# Mutating a minibinder against the Para-Rep C1 endonuclease domain

The target is the endonuclease domain of Para-Rep C1, a CRESS-DNA virus Rep protein from Faba bean necrotic yellows C1 alphasatellite. The site combines strands bearing aromatic side chains with neighboring loops that expose both nonpolar groups and backbone.

Target sequence: MACSNWVFTRNFQGALPLLSFDERVQYAVWQHERGTHDHIQGVIQLKKKARFSTVKEIIGGNPHVEKMKGTIEEASAYVQKEETRVAGPWSYGDL

Starting minibinder, 69 residues: VAESMSVDDLLAEAEALYAEVARHSRDPNLILQFEQMISYLRAMRAEGREADEEQLRTLIELRRRYESQ

Predicted starting complex, target first:
């Protein structure tokens, strides 16, 4: 089923991928976190509902994506937690 | 040149270029990508890490995009 609000994780090695978004995205917030491996943890809200494959294409780098279960405010706060942050948070657009 | 690169030098160059980009670029994604790079370089400096070739290549590409506007 198509959805507009998504949570994502993009694993990476080496240099931090620098994310950018276009007019399809209403709001996004993300940060660089490090657990066992480096990853980008983020939230993305699209202007229109989209399928799984479209959301992955927008984010890039073959991310793991999930439909958001909570509110955008709760997910945004979770993504911006300091406990695992290496760099960020960064944001695009407005709620 | 050593195999590692000075994070301080890259950060100084990135910050100087960002000041110009933020004033003059009409591409909000370019500005956002500079902000991500600078934030990450500051984290590397705080950790005492040295930059590598990938960090330099990234700065060169962002500079090229700005200069092509």
């Amino acid at each position: 089923m198509a959805c507009s609000n998504w949570v994502f994780t993009r694993n990476f090695q080496g240099a931090l991928p620098l994310l950018s978004f276009d007019e399809r995205v209403q709001y996004a917030v993300w940060q660089h976190e490090r657990g066992t491996h480096d990853h980008i943890q983020g939230v993305i809200q699209l202007k229109k509902k989209a399928r799984f494959s479209t959301v992955k294409e927008i984010i890039g780098g073959n991310p793991h994506v999930e439909k958001m279960k909570g509110t955008i405010e709760e997910a945004s706060a979770y993504v911006q937690k300091e406990e695992t942050r290496v760099a960020g948070p960064w944001s695009y657009g407005d709620l | 040149v050593a195999e590692s690169m000075s994070v301080d030098d890259l950060l100084a160059e990135a910050e100087a270029l960002y000041a110009e980009v933020a004033r003059h670029s009409r591409d909000p994604n370019l500005i956002l990508q500079f902000e991500q790079m600078i934030s990450y370089l500051r984290a590397m400096r705080a950790e005492g890490r040295e930059a590598d070739e990938e960090q330099l290549r990234t700065l060169i590409e962002l500079r090229r995009r700005y200069e092509s506007q």

Every structure and change in binding described here is computed, not measured in an experiment.

Binder helix 2 supplies most of the starting interface. Its Asn29, Gln33, Gln36 and Ser39 hydrogen-bond to the backbone of target Phe21, Leu18, Leu19 and Gly88, respectively. Binder Leu32 rests on target Trp30 and Tyr92, while binder Met37 and, from helix 3, Thr58 meet target Leu18. Target Arg34 forms a salt bridge with binder Glu47 but also lies near the like-charged binder Arg49.

## Step 1: D8S and N29T

With D8S in helix 1 and N29T in helix 2, the design ranks lower than the start, which remains the running best. Position 8 makes no lasting target contact in either form. Thr29 still touches target Ser20 but lacks the asparagine's hydrogen bond to the Phe21 backbone. This paired change cannot show whether that bond matters.

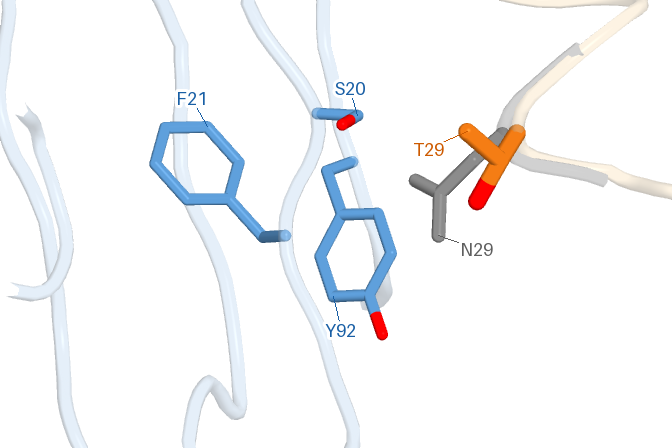
N29T beside target Ser20, Phe21 and Tyr92, with the old side chain in gray, the new in orange and target residues in blue. Only one of the repeated predictions is pictured each time, with dashes for its possible hydrogen bonds; the discussion ignores those that don't recur across predictions.

## Step 2: D52S

The loop mutation D52S leaves the ranking essentially unchanged and is not kept. Neither side chain engages the target consistently. Binder Tyr40 and Gln55 gain contact with target Ala15, to no evident benefit.

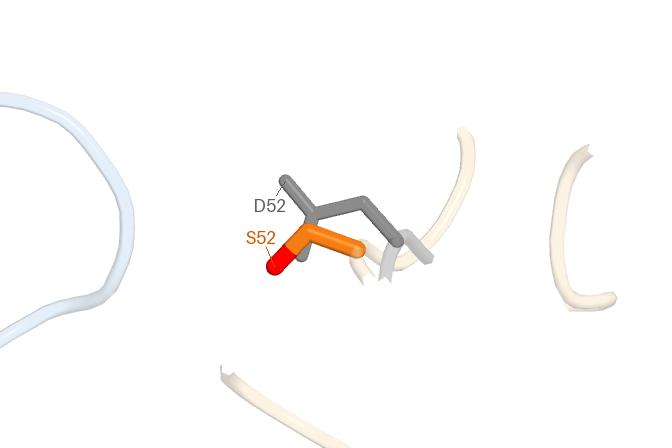
D52S, with no target residue near enough to draw.

## Step 3: Q36L and S39N

Together, Q36L and S39N in helix 2 are predicted to destabilize the complex severely, and both are discarded. The binder can no longer be placed reliably, so its new contacts are unknown. Gln36 had nestled among target Leu18, Leu19, Trp30 and Trp90, hydrogen-bonding to Trp30 and the Leu19 backbone. Leucine cannot make those bonds, a plausible cause, although replacing Ser39 may also disturb its contacts with target Gly88 and Trp90.

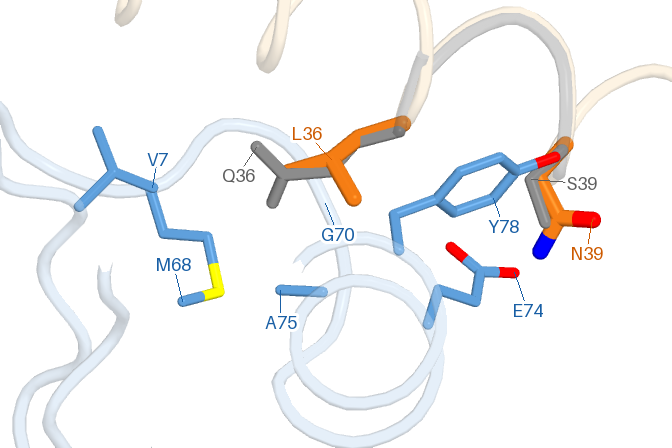
Q36L and S39N, with the old binder overlaid on the new pose, near target Val7, Met68, Glu74 and Tyr78.

## Step 4: Y40H and T58Q

The design carrying Y40H in helix 2 and T58Q in helix 3 is expected to be a stronger binder and becomes the running best. Tyr40 lay against target Leu16 and His32, whereas the smaller His40 sits on Ala15 and Leu16. Gln58 preserves the threonine's contact with target Leu18 and adds a hydrogen bond to the Leu16 backbone. Binder Gln55 and Leu62 also settle onto target Ala15 and Leu18, respectively. Glutamine's longer reach may suit this loop, but either mutation could be responsible.

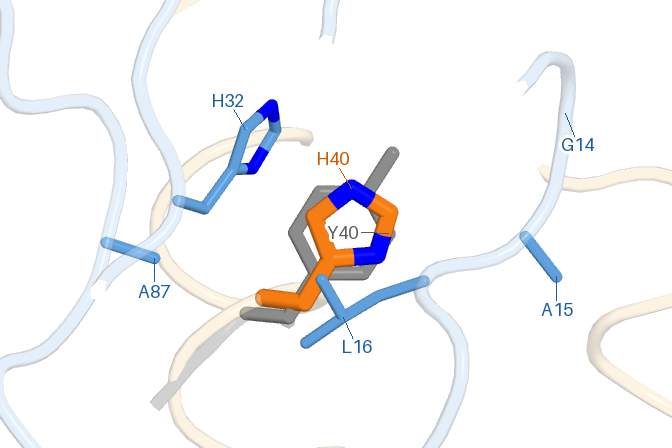
Y40H among target Gly14, Ala15, Leu16, His32 and Ala87.

## Step 5: Q33M

Q33M, in helix 2, is expected to give a weaker binder, so Gln33 stays. Methionine covers target Leu18 and Ser20 as glutamine did, but gives up the hydrogen bond to the Leu18 backbone. Binder His40 and Gln55 both come away from target Ala15, while binder Glu54 picks up target Gly14. The cost may lie in this wider rearrangement as much as in the missing bond.

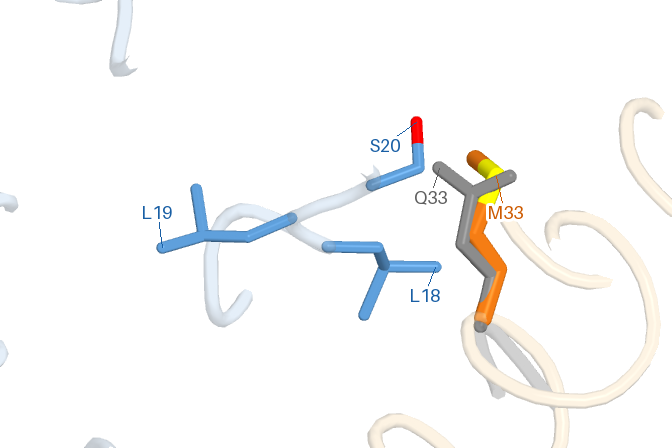
Q33M next to target Leu18, Leu19 and Ser20.

## Step 6: P28K and S39D

P28K and S39D, both in helix 2, are predicted to stabilize the complex and are carried forward. Position 28 has no persistent target contact before or after. Asp39 stays against target Trp90 and trades serine's hydrogen bond to the Gly88 backbone for one to the tryptophan itself. A carboxylate is a good acceptor for an indole NH, which could explain the gain, though an effect of replacing proline on the helix cannot be excluded.

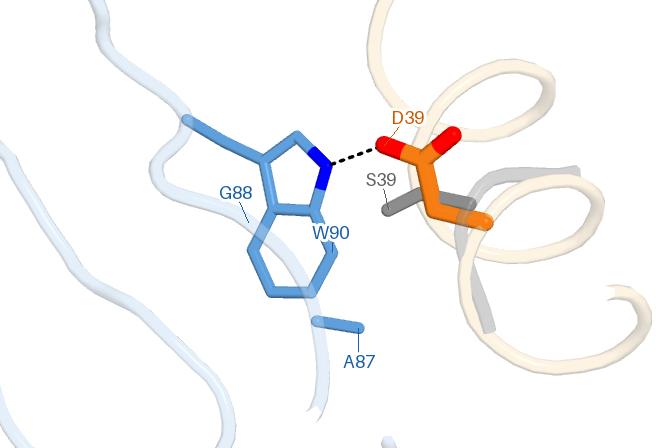
S39D alongside target Ala87, Gly88 and Trp90.

## Step 7: Q33M and E54A

Combining Q33M with E54A in helix 3 makes little difference to the ranking, and the running best stands. Met33 again keeps the packing on target Leu18 and Ser20 without the backbone bond. Ala54 only grazes target Ala15, where glutamate had rested. The contacts at these positions do not explain why the pair is tolerated when Q33M alone was not.

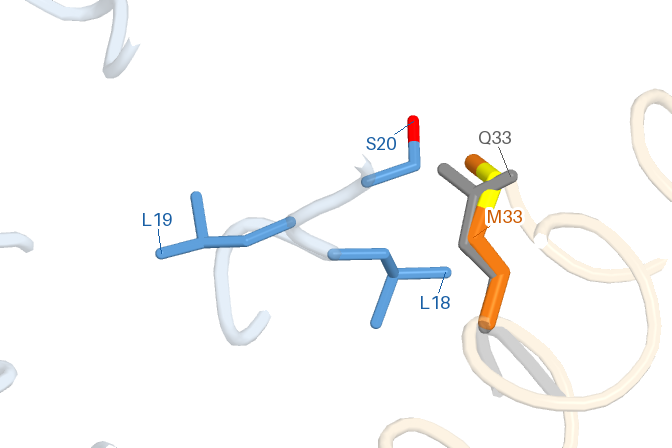
Q33M with target Leu18, Leu19 and Ser20.

## Step 8: E54A and Q55E

The helix 3 pair E54A and Q55E ranks about level with the running best and is set aside. Ala54 largely withdraws from target Ala15, while Glu55 leans on it as glutamine did. Binder His40 loses target Ala15, and binder Leu62 loses target Leu18. This edge of the interface appears to tolerate both a shifted charge and somewhat looser packing.

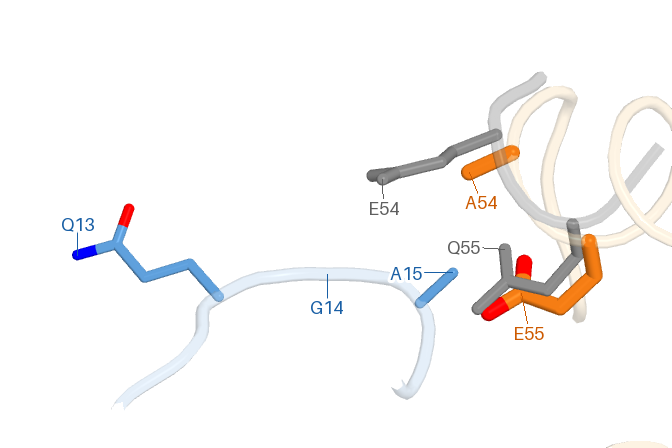
E54A and Q55E near target Gln13, Gly14 and Ala15.

## Step 9: A43I

A43I, in helix 2, ranks slightly higher and joins the running best. Both side chains contact target Val86, and the larger isoleucine probably covers that nonpolar surface a little more fully. The small gain comes even though binder Leu62 parts from target Leu18.

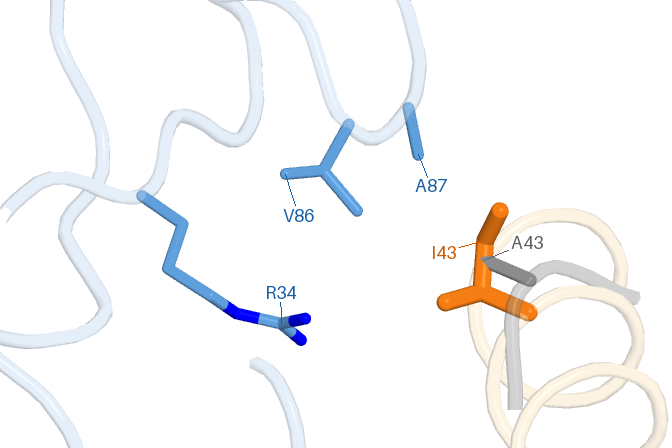
A43I beside target Arg34, Val86 and Ala87.

## Step 10: N29E

N29E is predicted to destabilize the complex and is dropped. Glu29 retains the contact with target Ser20 and the bond to the Phe21 backbone. It also reaches target Tyr92, which binder Leu32 no longer touches. Since the hydrogen bond survives, one possibility is that a negative charge is unwelcome here.

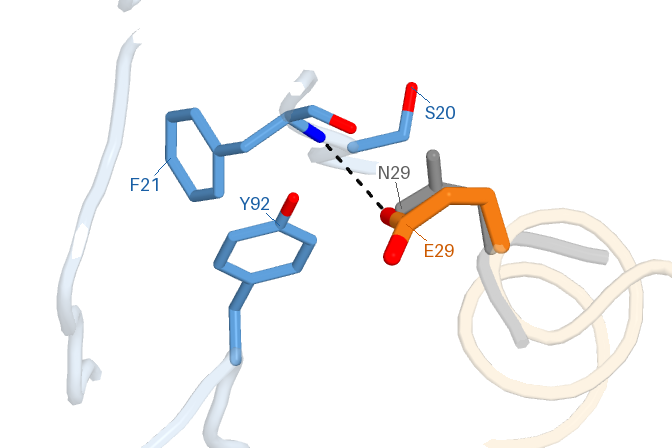
N29E near target Ser20, Phe21 and Tyr92.

## Step 11: D52S

On the current running best, D52S is predicted to leave binding much as it is, and Asp52 is retained. Serine brushes target Ala15, whereas aspartate had no regular partner. As in step 2, this loop position seems peripheral.

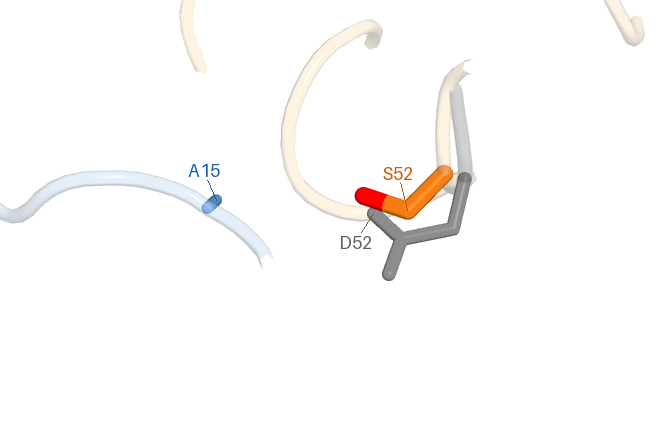
D52S and target Ala15.

## Step 12: D39M and H40T

A weaker binder is expected from D39M with H40T, so neither is adopted. Met39 spreads over target Ala87, Gly88 and Trp90 but loses the hydrogen bond to Trp90. Thr40 merely skims target Leu16 and Ala87, in place of histidine's packing on Ala15 and Leu16. Binder Ile43 shifts from target Val86 to Ala87, and the salt bridge between binder Glu47 and target Arg34 breaks. The extra nonpolar contact apparently cannot offset these losses, though the two mutations' shares are unresolved.

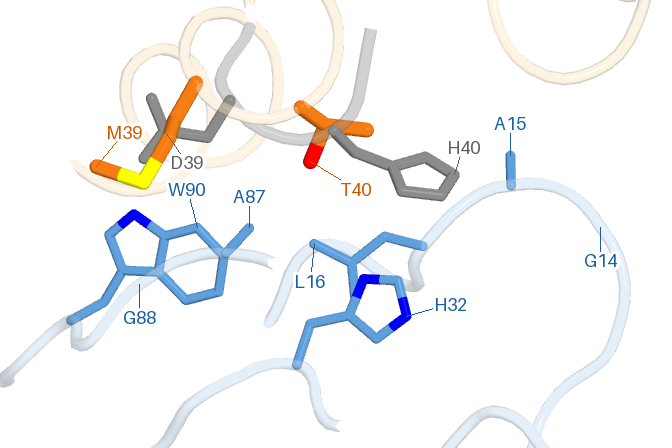
D39M and H40T among target Ala15, Leu16, His32, Ala87, Gly88 and Trp90.

## Step 13: Q33M and I43A

Q33M paired with the reversion I43A ranks about the same, leaving the running best in place. Met33 once more lies on target Leu18 and Ser20 without a hydrogen bond, and Ala43 has only glancing contact with target Val86 and Ala87. Binder Leu62 regains target Leu18. That may compensate, but the contacts offer no clear reason for the level result.

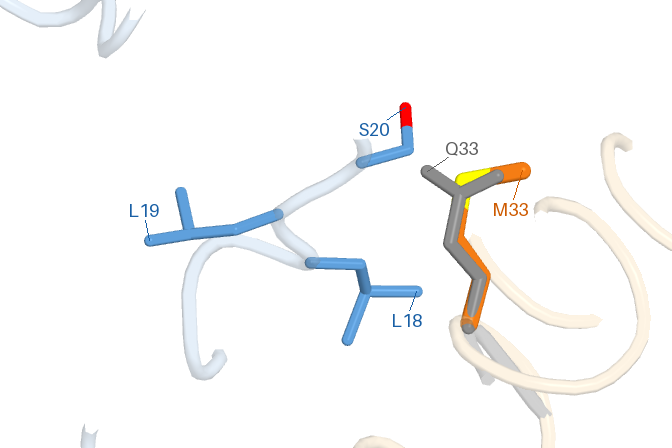
Q33M by target Leu18, Leu19 and Ser20.

## Step 14: E35G

Predicted stability of the complex hardly moves with E35G in helix 2, and the mutation is not kept. Glutamate and glycine alike sit at the fringe of target Trp90, suggesting that this side chain adds little to the interface.

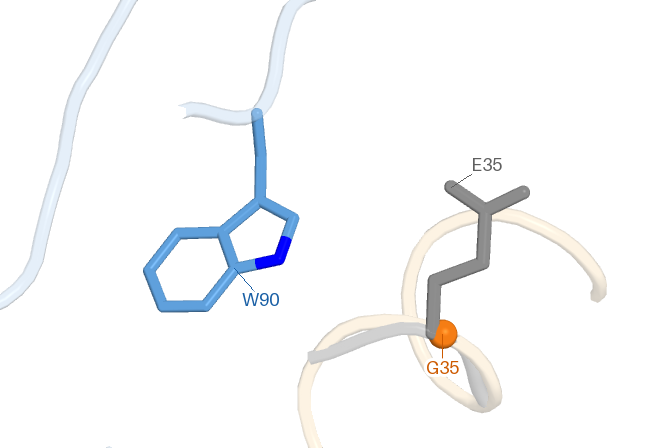
E35G beside target Trp90.

## Step 15: Q58W

With Q58W the design ranks lower, so Gln58 remains. Tryptophan lies across target Ala15, Leu16 and Leu18 but forfeits the bond to the Leu16 backbone. Binder His40 and Gln55 both lose target Ala15, as in step 5. The bulky ring may crowd its neighbors off the loop while removing a useful polar contact.

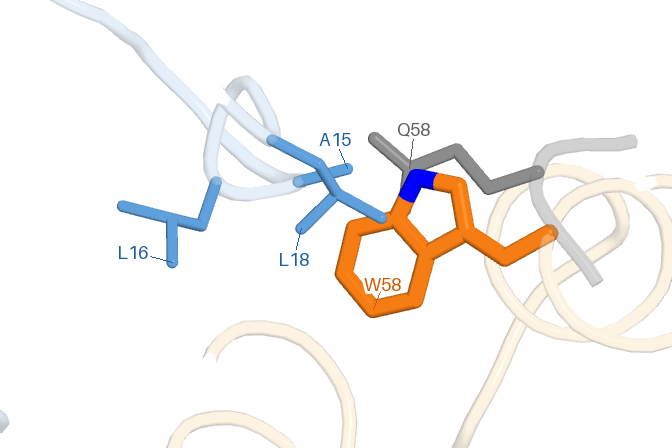
Q58W with target Ala15, Leu16 and Leu18.

## Step 16: N29T

N29T on its own is expected to make a slightly weaker binder and is not carried forward. As in step 1, threonine keeps target Ser20 and loses the bond to the Phe21 backbone. Its branching close to the main chain may also fit this helical position less comfortably.

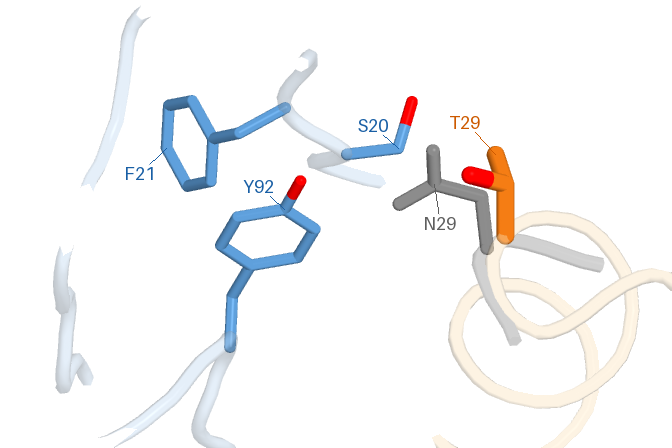
N29T next to target Ser20, Phe21 and Tyr92.

## Step 17: N29D

The N29D variant ranks lower, and the running best is unchanged. Asp29 still touches target Ser20 and now hydrogen-bonds to it instead of the Phe21 backbone. Aspartate is nearly the same shape as asparagine, so this result, taken with N29E, points toward a penalty for negative charge.

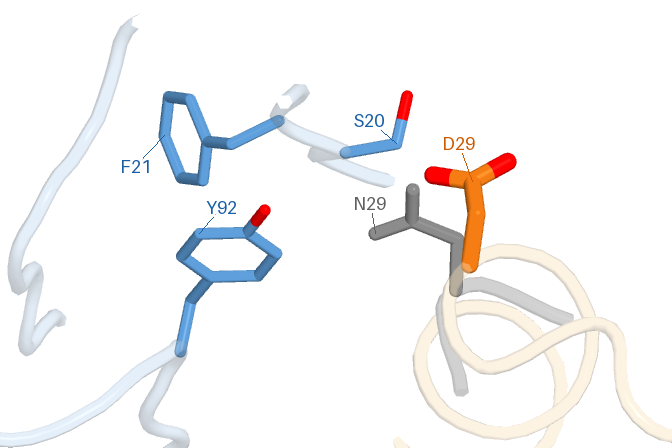
N29D alongside target Ser20, Phe21 and Tyr92.

## Step 18: N29A

N29A is predicted to bind about as well as the running best, which keeps Asn29. Alanine scarcely reaches target Ser20 and makes no bond to Phe21, and binder Leu32 loses target Tyr92. Those contacts therefore seem dispensable. Charge or branching is a likelier explanation for the other results at position 29.

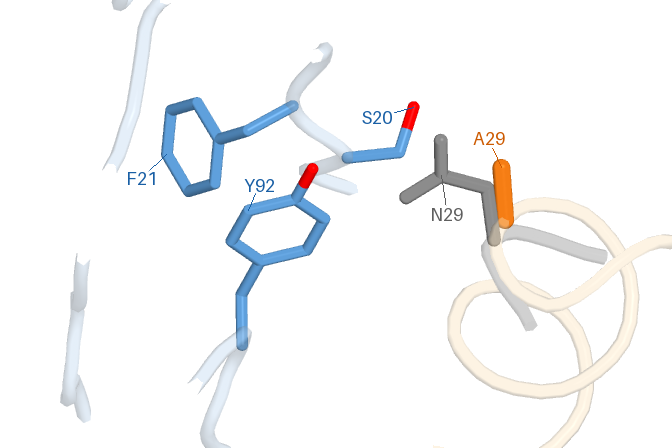
N29A with target Ser20, Phe21 and Tyr92.

## The final design

The overall best is the design from step 9, carrying P28K, S39D, Y40H, A43I and T58Q. It ranks far higher than the start, and its interface is predicted with confidence.

Final sequence: VAESMSVDDLLAEAEALYAEVARHSRDKNLILQFEQMIDHLRIMRAEGREADEEQLRQLIELRRRYESQ

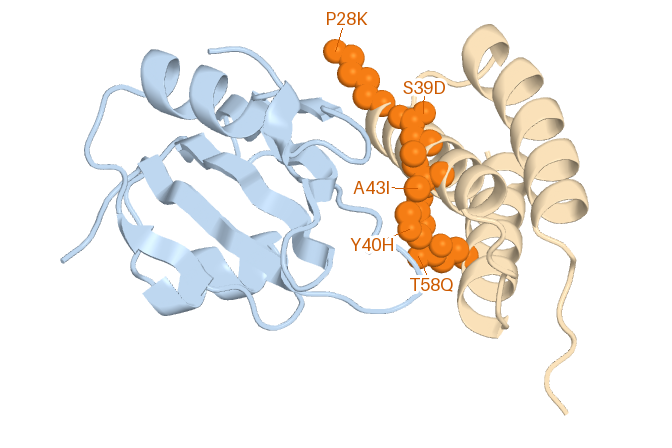
The whole final complex, with the target pale blue, the binder pale orange and side chains that differ from the start as orange spheres.

## What this target wants from a binder

The predictions favor a helix that combines packing with hydrogen bonds to the target's loop backbone and tryptophans. Binder Gln36 appears central, bonding to target Leu19 and Trp30, although it was changed only alongside position 39. Around it, binder Leu32 covers target Trp30, Ser91 and Tyr92, binder Met37 meets target Leu18, and binder Glu47 pairs with target Arg34. These supporting positions were never varied.

The favored design has an acceptor, aspartate, at 39 for target Trp90, histidine at 40 against target Ala15 and Leu16, and glutamine at 58 reaching the target's Leu16 backbone. Each arrived in a pair, so individual credit is uncertain. Isoleucine at 43 offers a small advantage against target Val86. Glutamine is the safer choice at 33, and either asparagine or alanine suits 29. Binder positions 35, 52, 54 and 55 tolerate the changes tried.

The predictions disfavor acidic residues and, more mildly, threonine at 29, tryptophan at 58, and the pairs Q36L with S39N and D39M with H40T. No design that swaps a hydrogen-bonding side chain at 33, 36, 39 or 58 for a more hydrophobic one ranks higher.